Client: The target is a bacterial four helix bundle protein: MKLDEFGALIKANELFDLVVEDILALERSFGIRRLADQQVGTADFIAANIEEGYGRGSQRVYAQFLIIARGSAQETKGPYGRMKHWFSAEKIEARQSLCDEIIGILTATITTLKSK

The starting antibody Fv is: VH: QVQLVQSGAEVKKPGASVKVSCKASGYTFFEALLHWVRQAPGQGLEWMGRIDLDTGETKYAPRLQDRVTMTRDTSTSTVYMELSSLRSEDTAVYYCARTGNPRDFYWGQGTTVTVSS VL: DVVMTQSPLSLPVTLGQPASISCKSSQSLFYYRDLNVLNWFQQRPGQSPRRLIYWGSRRSSGVPDRFSGSGSGTDFTLKISRVEAEDVGVYYCMQGLEVPNTFGQGTRLEIK

In silico complex, binder last:
């Protein structure tokens, strides 16, 4: 599978762009700044780990990086649930649902890679 | 595909108010910000402010903040910009513009507002 | 307010040749990694603007790859690798980092 056709990477790049837009829209209030800064980084790390694992060239190493990418997707998902004072429930649900889609694809792909 | 359709042209006298509407179609509601930008005849673009479609929170250009109000009606997917105490220098084309997915950015067709005695 | 300064303000170009437009901001637009909160818009005669580039270097959907954005911090460039007749119009940079958001003065691109 070509990397640019991998659904998890496509969605991870979409998520990153949405997270950046969400954070740029915030009034940089004292109470959320640290959490907001971390959010951009954790979202970025999903795609970065998928790309690094693919670039290493072995299926075993690829699966290891996809496990890390899945962890980053969970770390992006969780903090949105604590941002209800800054984002609507609708936006939070949409972002968490996209994280869940990514987690699902990565989980399936990890299982396939390990079954060999 | 997102489409932004604005209300029709307006002719107003100095001191009046104008309310321009911008209706989104094909829109998914998690997109964050809608901007209003105006362009006086033969001039460049001037940012007026933005409304967060998600929360209703607004930010206005300081030059206009005493005269501009932006609101949204989520049930009709419509955003309104009201400019009060109109002056001849408020004669312009008024655009709504918004992000969708960050890769997509949409502009309305523009609404001409003419302020003359 | 962040001041955005474009050059040149008038850009006559021969059809098929490259074009380059500079935009400088009075303060850094840096946000994260290679992302700077700088947009490029094109306004064709009689039309609404459309966005060409966002975050300094990313092409918006449907924008031909002959358009590219580069730069960081305070200095940004829009390039058109081969100008076509449909590229006639006014080009604006805009910073989205600070409120109020601000535009450059515009660069009028014309075919010689």

Consultant: All the structures and binding effects here are computed predictions, not laboratory measurements.

Client: Numbering each chain sequentially, the first round pairs VL Y31F with VL R33K. Does that sacrifice binding strength?

Consultant: No, predicted strength improves, and this becomes the template. In CDR-L1, VL F31 keeps tyrosine's contacts with target V20, L24 and V40 and adds I23. Shedding the hydroxyl plausibly suits that hydrophobic patch. VL K33 loses arginine's packing against target D44 but keeps the salt bridge. Either substitution could account for the gain.

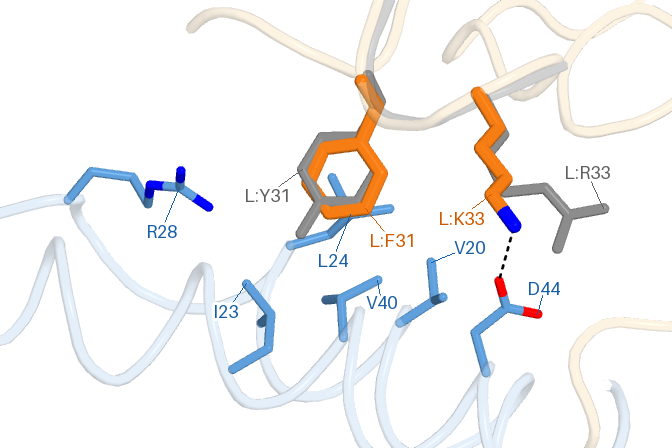
VL Y31F and R33K beside target V20, I23, L24, V40 and D44, with old side chains gray, new ones orange and target residues blue. Here and below, any dashes link polar atoms that lie close in one sampled model; only those that persist from model to model count as bonds in the text.

Client: What do VH P102M and VL Y32V do to the strength of the complex?

Consultant: They weaken it greatly in the prediction. VL Y32 lies against target F16, V40, G41 and D44 and hydrogen-bonds to D44, whereas valine reaches only V40. In CDR-H3, VH P102 touches target D17, L18 and E21, and methionine keeps just D17. The salt bridge from VH K59 to target E27 also goes, so the losses spread across the interface.

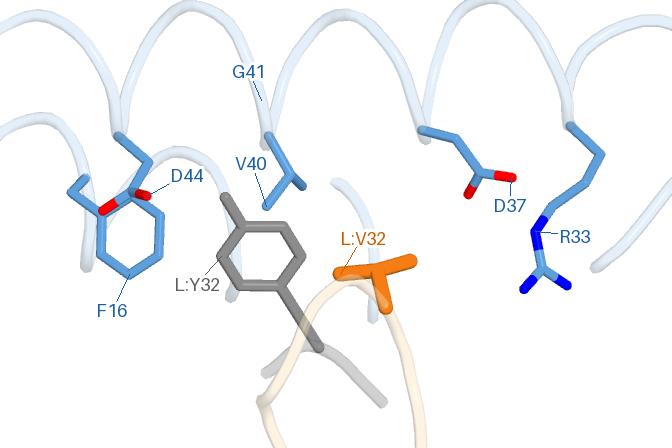
VL Y32V with target F16, V40, G41 and D44.

Client: Does VL K33V retain, exceed or fall short of the template's binding?

Consultant: It is predicted to fall short. Lysine pairs with the negative charge of target D44, while the short, neutral valine finds no lasting contact. That suggests the salt bridge makes a real contribution.

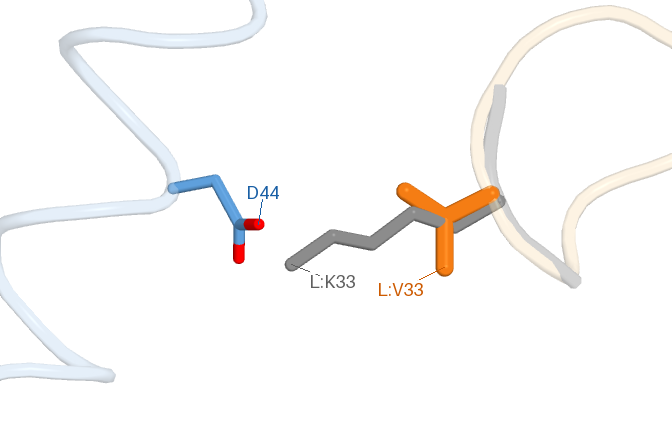
VL K33V beside target D44.

Client: Do VH R50M and VH K59W sacrifice binding strength?

Consultant: Yes, predicted strength drops sharply. In the template's CDR-H2, VH R50 grazes target A25 and VH K59 forms a salt bridge with target E27. Removing both positive charges may be costly near that glutamate, but the variant cannot be placed reliably on the target, so its contacts are unknown.

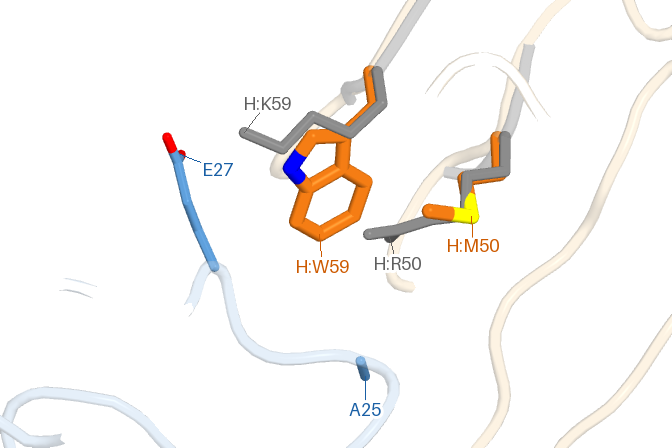
VH R50M and K59W, overlaid on the template's pose, near target A25 and E27.

Client: What happens to the complex with VH P102N and VL F31L?

Consultant: It is expected to weaken. VH N102 holds none of proline's contacts with target D17, L18 and E21. VL L31 keeps target V20 but lets go of I23, L24 and V40. Leucine, though hydrophobic, seems to cover this patch less well than a ring, but either substitution could cause the decline.

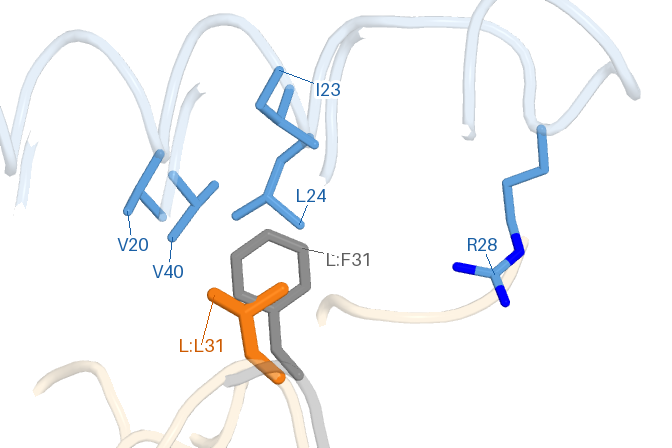
VL F31L with target V20, I23, L24 and V40.

Client: Does VL L35F match the template's binding, exceed it or fall short?

Consultant: It falls far short in the prediction. Both side chains rest on target F16 from CDR-L1, while VL W55 in CDR-L2 loses its packing against target E21. The bulkier ring may disturb the neighboring fit, though the contacts hardly explain so large a drop.

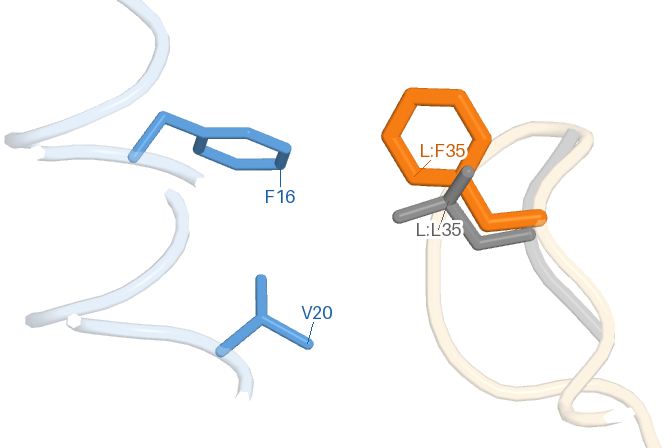
VL L35F near target F16 and V20.

Client: Does VL L35I cost binding strength?

Consultant: No, modelled strength improves, and the substitution joins the template. Isoleucine keeps target F16 and also reaches V20. It is the same size as leucine but branches closer to the backbone, so shape is the likely advantage. Elsewhere, a close approach between the negative charges of VH E57 and target E27 disappears in this model.

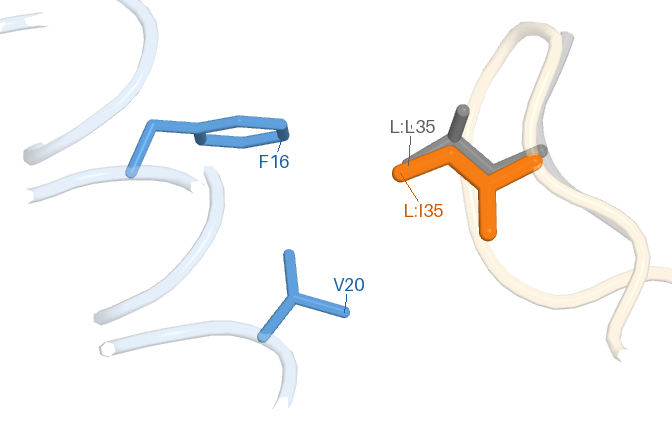
VL L35I near target F16 and V20.

Client: What do VL K33H and VL W55F do to the strength of the complex?

Consultant: They are predicted to weaken it severely. VL H33 offers target D44 a hydrogen bond in place of the salt bridge, as fits a mostly uncharged side chain. The smaller VL F55 keeps target D17 and V20 but loses E21, and VL I35 slips off target V20. New contacts, including a hydrogen bond from VL Y54 to target D17, apparently do not compensate.

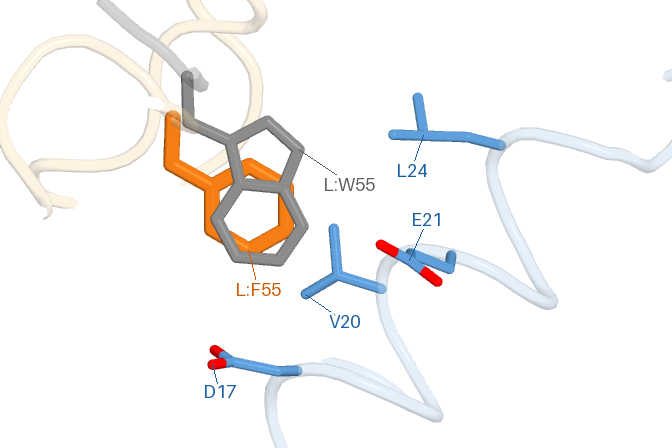
VL W55F with target D17, V20, E21 and L24.

Client: With VH D52N and VH T55I, does binding equal, exceed or fall short of the template's?

Consultant: Predicted binding exceeds it, and both CDR-H2 substitutions carry forward. VH residue 52 only brushes target A25, before and after. VH T55 scarcely meets target W86, whereas isoleucine settles against target F87. VL W55 also gains a hydrogen bond to target E21. The added hydrophobic contact is a plausible cause, but removing a negative charge near an acidic surface could help too.

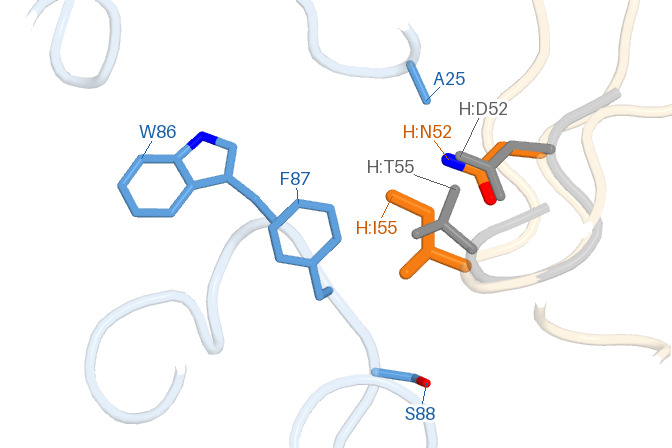
VH D52N and T55I with target A25, W86, F87 and S88.

Client: Do VH R50L and VH K59Y sacrifice binding strength?

Consultant: Yes, the computed loss is large. VH L50 lacks even arginine's faint contact with target A25, and VH Y59 trades the salt bridge with target E27 for a glancing touch on R28. Neutralizing this pair again fares badly, which suggests positive charge matters here without showing which position matters more.

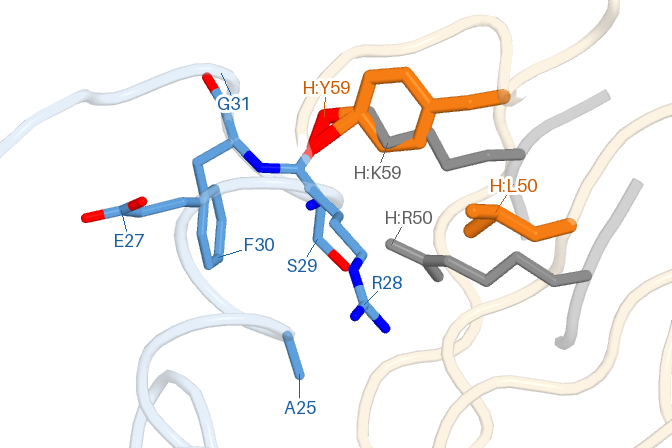
VH R50L and K59Y near target A25, E27 and R28.

Client: How does VL Y32H affect the strength of the complex?

Consultant: It weakens the modelled complex. Histidine still lies against target F16 and V40, but loses G41 and D44, including the hydrogen bond. The smaller ring seems to supply part of tyrosine's packing without the reach of its hydroxyl.

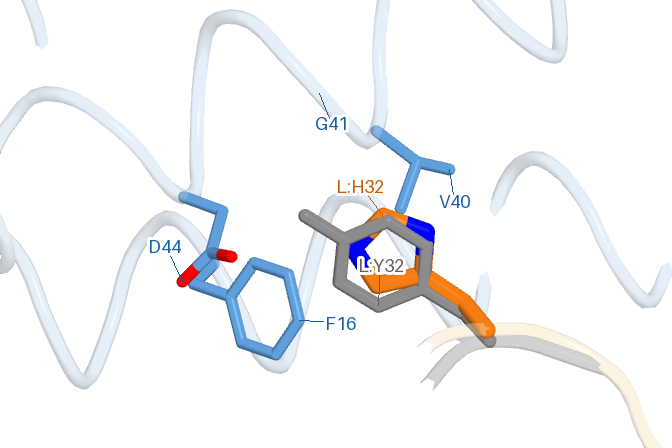
VL Y32H with target F16, V40, G41 and D44.

Client: Does VH P102H with VL W55N retain, exceed or fall short of the template's binding?

Consultant: It is expected to fall short. VH H102 keeps target D17 but loses E21. VL W55 covers target D17, V20 and E21 and hydrogen-bonds to E21, while asparagine makes no consistent contact. Losing that broad ring is a plausible cause, although this round cannot separate the substitutions.

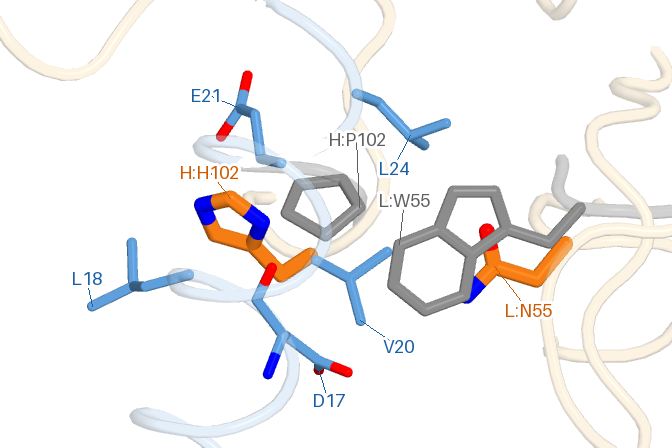
VH P102H and VL W55N near target D17, L18, V20 and E21.

Client: Does VH D54W give up binding strength?

Consultant: No, predicted strength is about the same, and the template keeps aspartate. VH D54 hydrogen-bonds to target S88 and forms a salt bridge with K91. Tryptophan instead lies along target W86, F87 and S88 and hydrogen-bonds to the F87 backbone. Elsewhere, VH E31 loses a salt bridge to target R95, while VL E98 gains one to target R28. The two sets of interactions appear to balance.

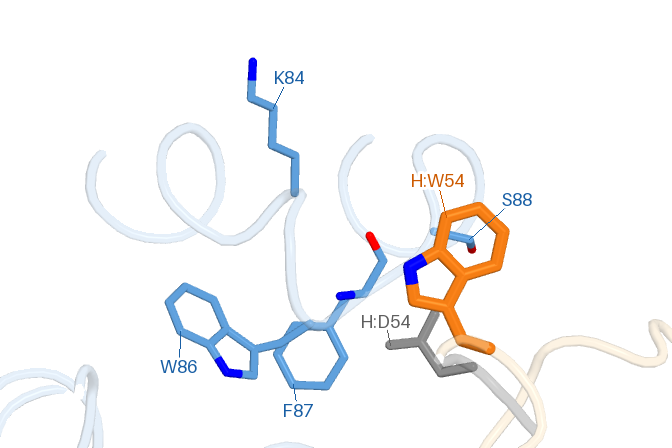
VH D54W near target W86, F87 and S88, with the template overlaid on the variant's pose.

Client: What does VH P102R do to the strength of the complex?

Consultant: Nothing notable in the prediction, so proline stays. Arginine keeps the contact with target D17 and replaces packing on target E21 with a backbone hydrogen bond, while VL W55 loses its own hydrogen bond to that glutamate. Proline therefore seems dispensable, and the earlier paired losses may owe more to their VL substitutions.

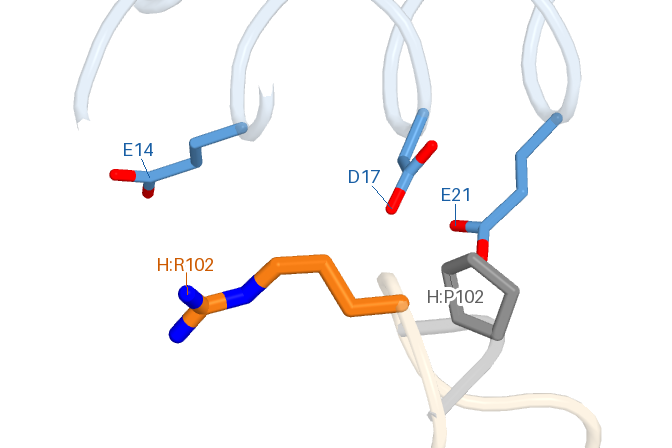
VH P102R with target E14, D17 and E21.

Client: Does VL Y32I keep pace with the template's binding, exceed it or fall short?

Consultant: It is predicted to fall far short. Isoleucine holds only target V40, giving up F16, G41 and the hydrogen bond to D44. VL F31 also loses target V40, and VL W55 loses target E21. Tyrosine may help seat the surrounding residues as well as making its own contacts.

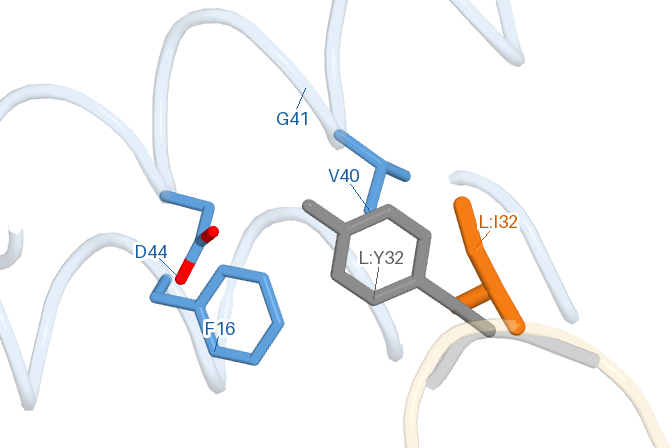
VL Y32I with target F16, V40, G41 and D44.

Client: Does VL F31S sacrifice binding strength?

Consultant: Yes, a great deal in the prediction. In this template, phenylalanine spans target V20, I23, L24, R28 and V40. Small, polar serine just skims L24, probably leaving the hydrophobic patch poorly covered. The hydrogen bond from VL W55 to target E21 goes too.

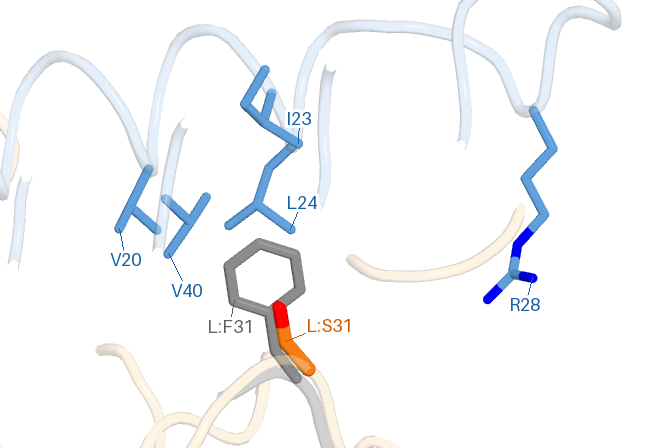
VL F31S with target V20, I23, L24, R28 and V40.

Client: What do VH T99Y and VL Y32L do to the complex?

Consultant: They weaken its computed binding greatly. VH residue 99, in CDR-H3, has only marginal contact with target E21 either way. VL L32 keeps target V40 and picks up D37, but loses F16, G41 and D44. VH I55 also leaves target F87. This resembles the other replacements of VL Y32, although VH T99Y may contribute.

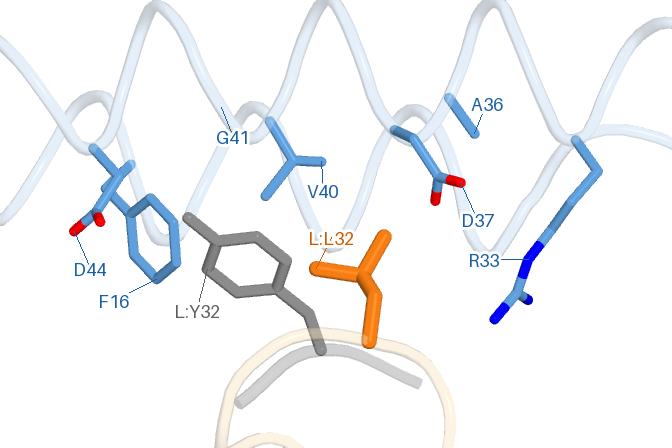
VL Y32L with target F16, D37, V40, G41 and D44.

Client: Which design comes out best overall?

Consultant: The one carrying VL Y31F, R33K and L35I with VH D52N and T55I. It is predicted to bind far better than the start, and its interface is modelled with confidence.

Its sequence is: VH: QVQLVQSGAEVKKPGASVKVSCKASGYTFFEALLHWVRQAPGQGLEWMGRINLDIGETKYAPRLQDRVTMTRDTSTSTVYMELSSLRSEDTAVYYCARTGNPRDFYWGQGTTVTVSS VL: DVVMTQSPLSLPVTLGQPASISCKSSQSLFFYKDINVLNWFQQRPGQSPRRLIYWGSRRSSGVPDRFSGSGSGTDFTLKISRVEAEDVGVYYCMQGLEVPNTFGQGTRLEIK

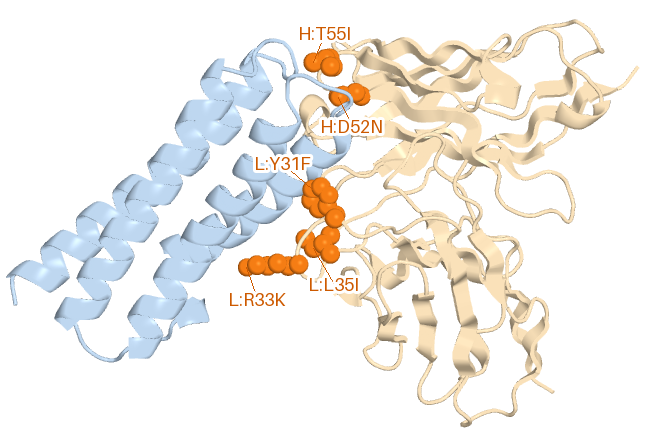
The whole final complex, with the target pale blue, the binder pale orange and side chains that differ from the start as orange spheres.

Client: So what does this target want from a binder?

Consultant: The predictions favor a CDR-L1 that covers the hydrophobic helical surface of target F16, V20, I23, L24 and V40 while engaging D44. That means phenylalanine at VL 31, tyrosine at VL 32 for both ring and hydroxyl, a positive charge such as lysine at VL 33, and isoleucine at VL 35.

They also favor tryptophan at VL 55 against target D17, V20 and E21, retaining VH R50 and K59 with the lysine facing target E27, and combining VH N52 with I55, which meets target F87. Those preferences rest on paired substitutions, so individual credit is uncertain. VH 54 accepts aspartate or tryptophan, and VH 102 proline or arginine.

The predictions argue against shrinking VL 31 or 55, replacing VL Y32 with histidine or especially an aliphatic side chain, putting phenylalanine at VL 35, and removing the positive charges that face target D44 and E27.